# Designing a minibinder against a bacterial diphosphokinase

The target is 2-amino-4-hydroxy-6-hydroxymethyldihydropteridine diphosphokinase from Actinomycetota.

Target sequence: MIAAPAVVGLGGNVGDVVAAFRRALQSLDATDGVRVISVSSLLRTAPVGGPEQDDFLNAAVLLAVELEPVELLAVLQALEVAAKRVRAERWGPRTLDLDLLWWADQSLETTALTLPHPGLTERRFALQPLVEVAPSALTGDGRSYADILLTLPSEGVEVIGGPSLVYDPTSTDNGGSESCRT

Starting minibinder: MESNKEEIFKILDEEFSEDEKERRFQLSIYKAIAPYFGDGDKEMIKLFKKLIKFYKKLKKLDKEKKR

The two are predicted to dock like this:
Amino acid sequence: MIAAPAVVGLGGNVGDVVAAFRRALQSLDATDGVRVISVSSLLRTAPVGGPEQDDFLNAAVLLAVELEPVELLAVLQALEVAAKRVRAERWGPRTLDLDLLWWADQSLETTALTLPHPGLTERRFALQPLVEVAPSALTGDGRSYADILLTLPSEGVEVIGGPSLVYDPTSTDNGGSESCRT
Amino acid sequence: MESNKEEIFKILDEEFSEDEKERRFQLSIYKAIAPYFGDGDKEMIKLFKKLIKFYKKLKKLDKEKKR
Repeated sequence: MIAAPAVVGLGGNVGDVVAAFRRALQSLDATDGVRVISVSSLLRTAPVGGPEQDDFLNAAVLLAVELEPVELLAVLQALEVAAKRVRAERWGPRTLDLDLLWWADQSLETTALTLPHPGLTERRFALQPLVEVAPSALTGDGRSYADILLTLPSEGVEVIGGPSLVYDPTSTDNGGSESCRT
Repeated sequence: MESNKEEIFKILDEEFSEDEKERRFQLSIYKAIAPYFGDGDKEMIKLFKKLIKFYKKLKKLDKEKKR
């Protein structure tokens, strides 16, 4: 099977969200048939003029995938469930969202999934990081997501960190350090 | 006593012995969730069993077109 490019959106809203993103990306990069190619900047979406709310953070990752789309979806759902278990033990709100957004300019509509993700054209928090990692991505009918991004309001979306904050495979401490708690 | 890895391989042999591609993919699911659990944490085994059932349902839904 030849590797296909795919984009996954990441979202989270409370606690150490960056650590949750990094752990999920490490697991994806270690999954047979999946390799992380690049990650986006980290975005924050804050309510405009509203009460103090939990930060909502978003990013995207470009993957090289030797799986079928439904198989990658299964991996993403497994990571979401595993991550929710860890956060429940810490007594906080539990959100890690991993959304399969786009797959090699393919369209797919089954009961299990729809690709490209239908919410992309309306959701700057997902579309902006997708365009960052896949600037040539097209909708199912051939429109440029980069062009669509120009039509979306930019209020309430802030870049708060570069890609290395989200994931840096060269920063792993595989030299005998214990990066996960056992 | 069996390690979690040994229990996972037993589950894979029981559920997927006749389909190496499916067995390999389910091993990928184990590898993806294992870092979230400590060694010997049986909640990982329980989750993995649930994920196999969920995956089989997901595959069935993937063959169905949206109405």

Nothing here was measured at the bench; every structure and every effect on binding is a computed prediction.

1. The first variant adds P35L, E43R, D62Q and K65R to the starting design, our initial parent. Predicted binding is sharply reduced. The binder's D62 lies against target V70 and hydrogen-bonds to target T110, whereas Q62 keeps only the V70 contact. R43 also puts a positive charge beside the target's R85. Either change could outweigh the packing that L35 gains on target S27, and the parent stays.

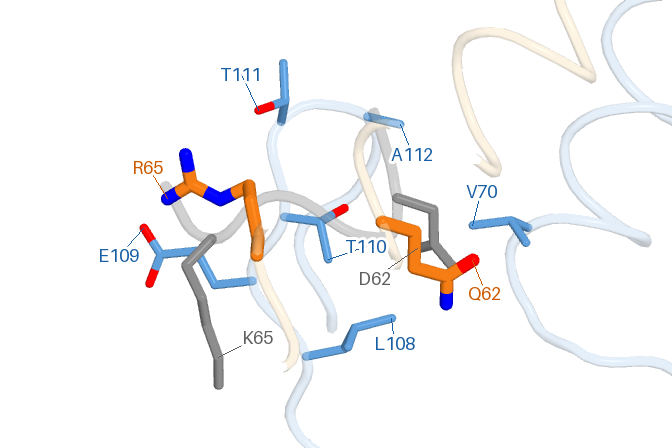
D62Q and K65R near target V70 and E109 to A112, with old side chains in gray, new ones in orange and target residues in blue. The close-ups each come from a single predicted structure, whose polar contacts are dashed; a bond that most other predictions lack is treated as absent in the text.

2. Combining F37K, E43D, F54I and L58V gives a much poorer predicted binder. The model cannot place it reliably, so only the old contacts offer clues. In the parent, F37 rests on target R85, F54 on target Q77, and L58 among target V70, L73, A74 and A112. Lysine may be repelled by R85, and valine may be too short to fill the leucine's place.

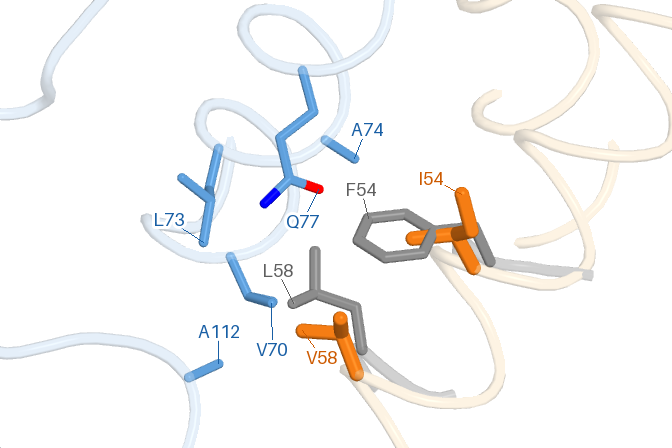
L58V and F54I, shown with target V70, L73, A74, Q77 and A112.

3. L61E and K65E together are predicted to impair binding severely. The parent's L61 covers target T111 and A112 and forms a backbone hydrogen bond with T111, while E61 holds no lasting contact. Nearby, the binder's L58 loses target L73 and A74, and its D62 loses target V70. A new hydrogen bond from E65 to target T111 apparently cannot make up for so much nonpolar packing.

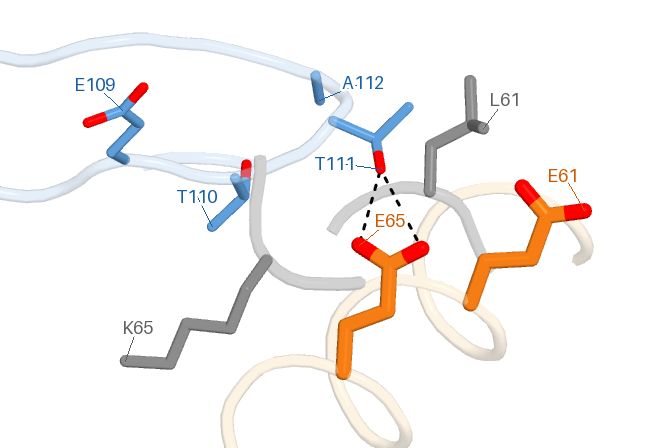
L61E and K65E beside target residues E109 to A112.

4. With F54Y and L58F, affinity is expected to drop steeply. Y54 gives up the contact with target Q77, and F58 only grazes target V70, leaving the rest of the leucine's patch behind. The binder's L61 and D62 lose packing too. A rigid ring may fit badly where a branched side chain sat well, even though both are hydrophobic.

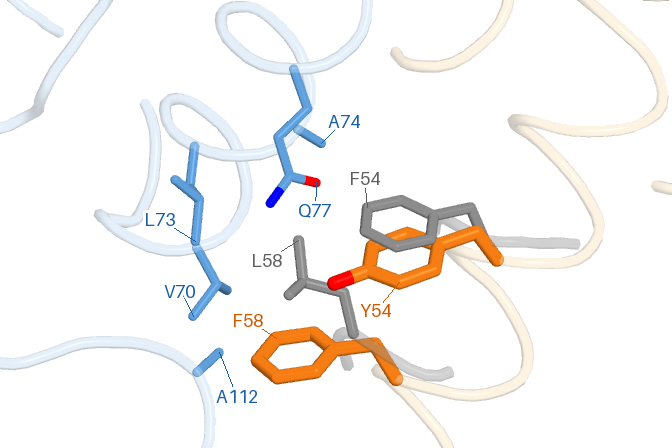
L58F and F54Y with target V70, L73, A74, Q77 and A112.

5. The next variant carries L51Q and K59Y, and its predicted binding is reduced. The contacts do little to explain why: Q51 sits on target A78 as the leucine did, and position 59 still only brushes target V70. Placing a polar amide against alanine's methyl group could be costly, since the amide sheds water without gaining a partner there.

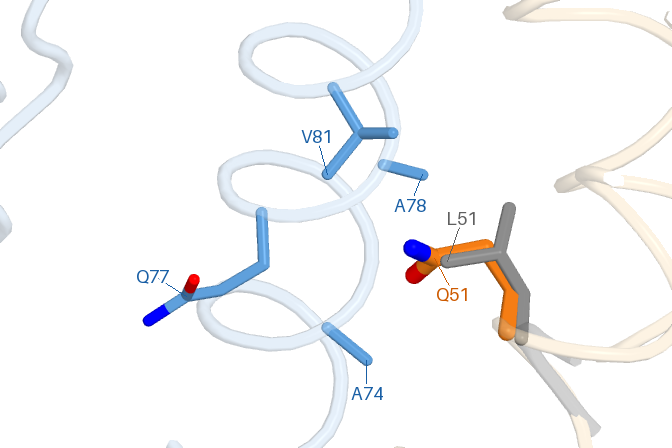
L51Q near target A74, Q77, A78 and V81.

6. F25Q with F54V leaves predicted binding essentially unchanged. The parent's F25 spreads over target L67, E71, A74 and V75, while Q25 keeps to E71 and hydrogen-bonds to its backbone. V54 hardly reaches target Q77, and the binder's K59 gains a salt bridge to target E71. Both rings therefore look replaceable, perhaps because polar contacts compensate, but the mutations are not carried forward.

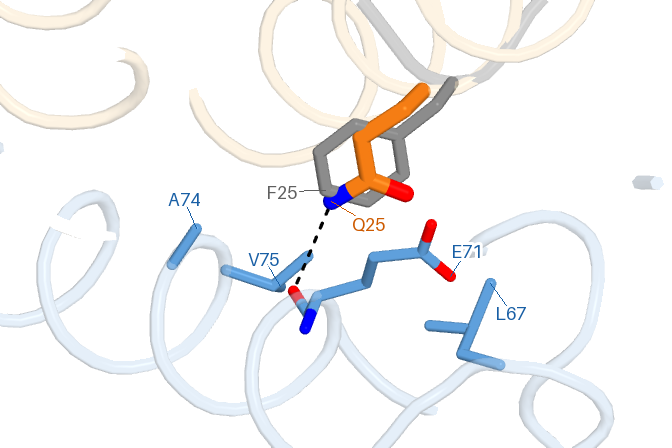
F25Q alongside target L67, E71, A74 and V75.

7. A variant with G38M, K59R, D62F and K65E is far inferior by the score, and its position on the target is uncertain. Of the residues replaced, only D62 has firm contacts in the parent, with target V70 and T110. A phenylalanine side chain cannot hydrogen-bond to T110, which makes D62F a plausible culprit, though losing a flexible loop glycine could also strain the binder.

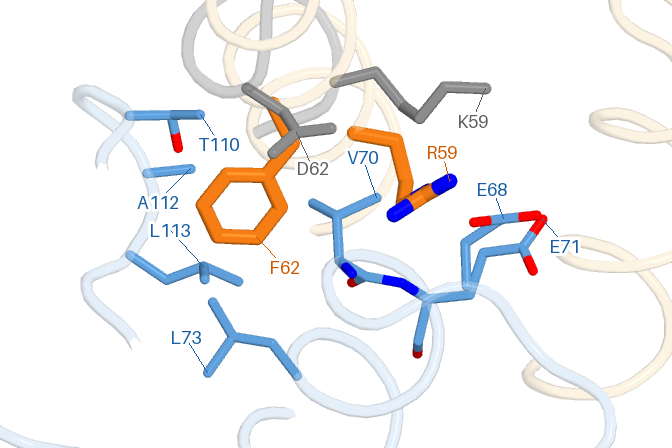
D62F and K59R near target V70, E71 and T110, with the variant overlaid on the parent's pose.

8. Pairing L58F with L61I is expected to reduce affinity greatly. F58 retains only target A112 from the leucine's patch. I61 makes just glancing contact with target T111, without the backbone hydrogen bond, and the binder's D62 comes off target V70. As in variant 4, shape seems to matter here, although neither variant tests L58F alone.

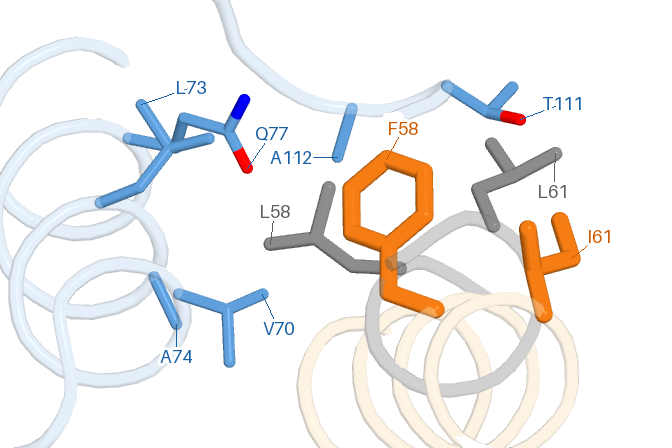
L58F and L61I with target V70, L73, A74, T111 and A112.

9. R24H, I29W, P35L and K65L make a far poorer predicted binder. No dependable binding arrangement emerges. In the parent, R24 forms a salt bridge with target D32, and I29 leans on target V75. A shorter, mostly neutral histidine would probably lose that bridge, and tryptophan may be too bulky for the isoleucine's space.

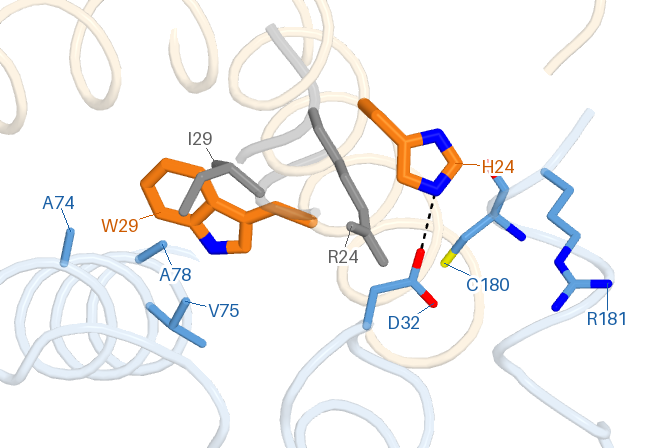
I29W and R24H, shown with target D32, A74, V75 and A78.

10. Predicted binding is heavily reduced by L47F and L58G. F47 actually extends the leucine's reach, adding target A78 to V81 and A82. G58, however, has no side chain to offer, and the binder's L61 and D62 lose their packing on target A112 and V70, respectively. Emptying that hydrophobic patch likely outweighs the added contact, and glycine may also weaken the binder's third helix.

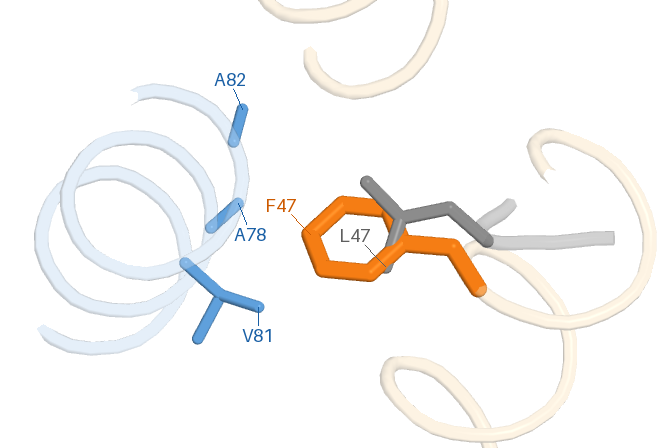
L47F next to target A78, V81 and A82.

11. The set F25Y, Y36V, L51Y and L61T is predicted to impair binding badly, and the model finds no convincing placement for it. The parent's Y36 nestles among target R23, L79, A82, A83 and V86 and hydrogen-bonds to the backbone of target A24. Valine could hardly span that surface. The leucines facing target A78 and T111 change too, so the blame cannot be assigned to one mutation.

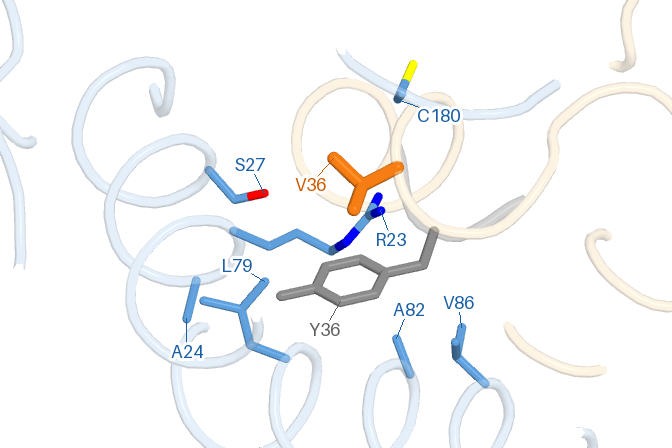
Y36V near target R23, A24, L79, A82 and V86, with the variant overlaid on the parent's pose.

12. With F25M and F54R, predicted binding is improved. R54 hydrogen-bonds to target Q77, where phenylalanine only packed, and a long polar side chain plausibly suits that amide better. M25 keeps just target E71 from the old ring's contacts. Elsewhere, the binder's K21 gains a salt bridge to E71, while its I29 loses target V75. The two mutations share the credit, and this variant becomes the parent.

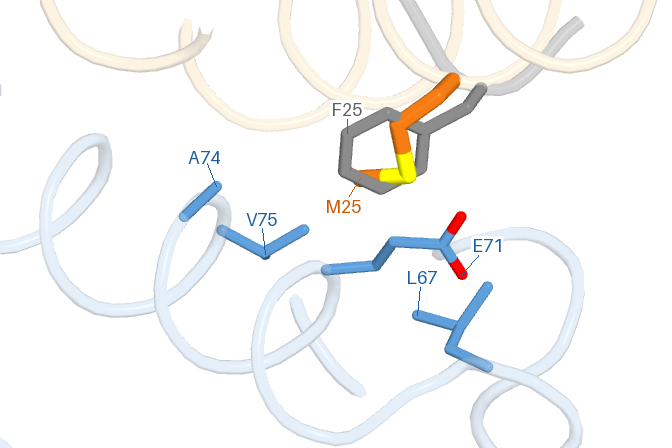
F25M alongside target L67, E71, A74 and V75.

13. Adding A32E, L58Y, L61F and E64R to the new parent is expected to reduce affinity drastically. The modelled complex is too uncertain to show new contacts. In the parent, L58 meets target V70, L73 and A74, and L61 meets target T111 and A112, so larger rings may disrupt that fit. Glutamate could also crowd the spot where the binder's small A32 makes a backbone hydrogen bond to target S27.

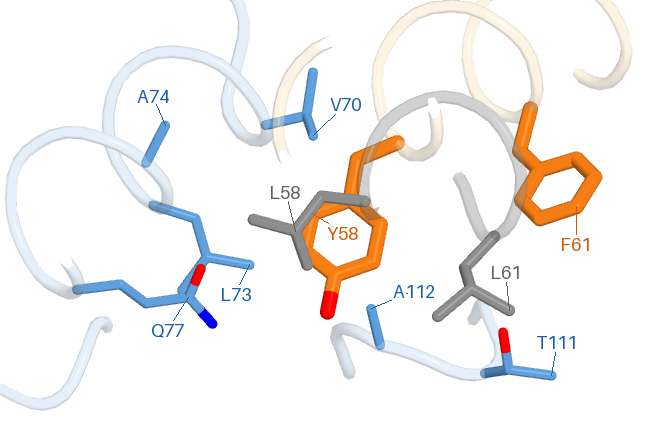
L58Y and L61F with target V70, L73, A74, T111 and A112.

14. S28I, F37W, L47V and I52A yield a better predicted binder. I28 settles against target D32, and W37 against target A82 and R85, all of which the parent's smaller residues only skim. The broad indole may suit arginine's flat, charged end. V47 largely withdraws from target V81 and A82, but the binder's L51 picks up V81, and position 52 stays off the interface. The binder also trades its K21 salt bridge with target E71 for one from R24 to target D32. No single mutation is isolated, and all four pass into the new parent.

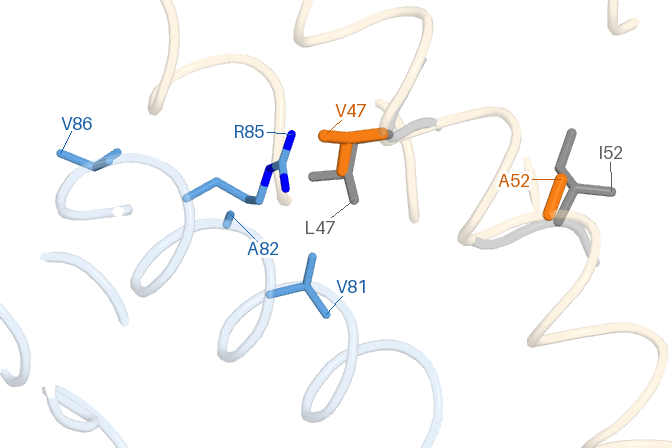
L47V and I52A, shown with target V81, A82, R85 and V86.

15. The combination of I33V, Y36E, E43N and K59M is markedly inferior to that parent by the score. E36 forms a salt bridge with target R23 and a backbone hydrogen bond with target R85, but abandons the tyrosine's packing on target L79, A83 and V86. V33 loses target A82, and N43 drops the salt bridge that E43 makes to R85. The new polar contacts seem a poor exchange for these losses.

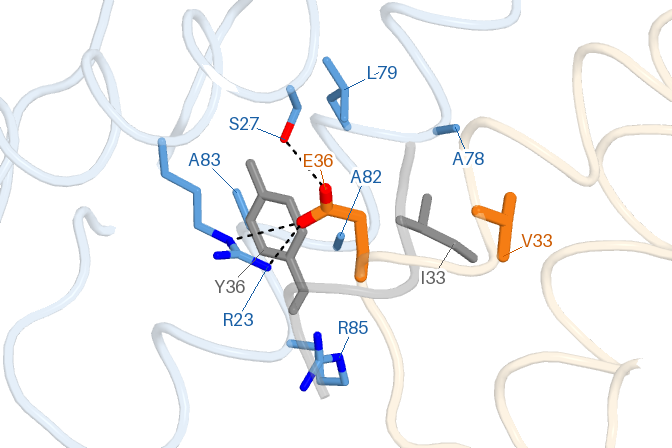
Y36E and I33V near target R23, A78, L79, A82, A83 and R85.

16. I29F and D62R are predicted to impair binding strongly. R62 still lies on target V70 but lacks the hydrogen bond to target T110, as Q62 did in variant 1. F29 makes fuller contact than isoleucine, covering target A74 and V75. Yet the binder's A32 and P35 lose their backbone hydrogen bonds to target S27 and R23, and its Y36 loses target L79. The larger ring may be levering the binder's second helix away.

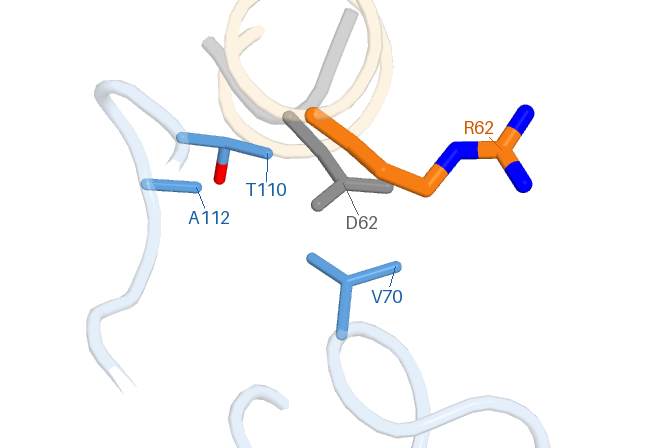
D62R beside target V70, T110 and A112.

The best design overall is variant 14, which carries F25M, S28I, F37W, L47V, I52A and F54R. It is a better predicted binder than the starting design, and its interface is modelled with confidence.

Final sequence: MESNKEEIFKILDEEFSEDEKERRMQLIIYKAIAPYWGDGDKEMIKVFKKLAKRYKKLKKLDKEKKR

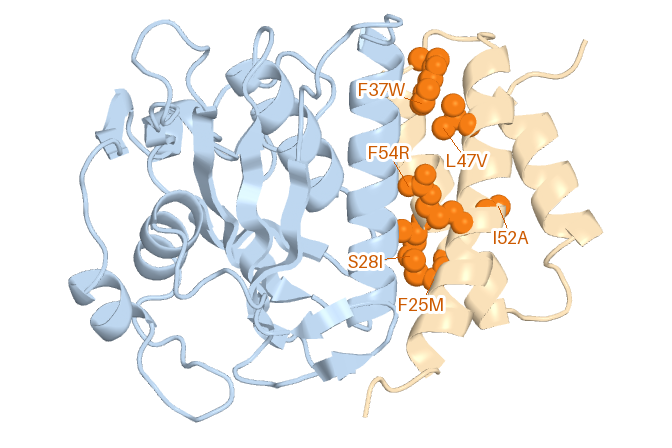
The final complex, with the target in pale blue, the binder in pale orange and side chains that differ from the start as orange spheres.

The predictions favor a binder that holds two largely nonpolar areas of this target. At one, the binder's L58 fits among target V70, L73, A74 and A112, its L61 covers target T111 and A112, and its D62 hydrogen-bonds to target T110. At the other, the binder's Y36 spans target R23, L79, A82, A83 and V86, with its I33 alongside. Every variant that changes one of these binder residues fares much worse, though always with other mutations present.

Around those anchors, the predictions favor a large aromatic at binder position 37 and isoleucine at 28, along with complementary charges: R24 opposite target D32, and E43 opposite target R85. Leucine remains the safest choice at 51. Positions 25 and 54 need no rings, and methionine with arginine does better there, although the R54 hydrogen bond does not persist in the final model.

The changes to avoid, on this computed evidence, are reshaping the leucines at 58 and 61, replacing the aspartate at 62, shrinking Y36, forcing a ring into position 29, and adding positive charge near target R85.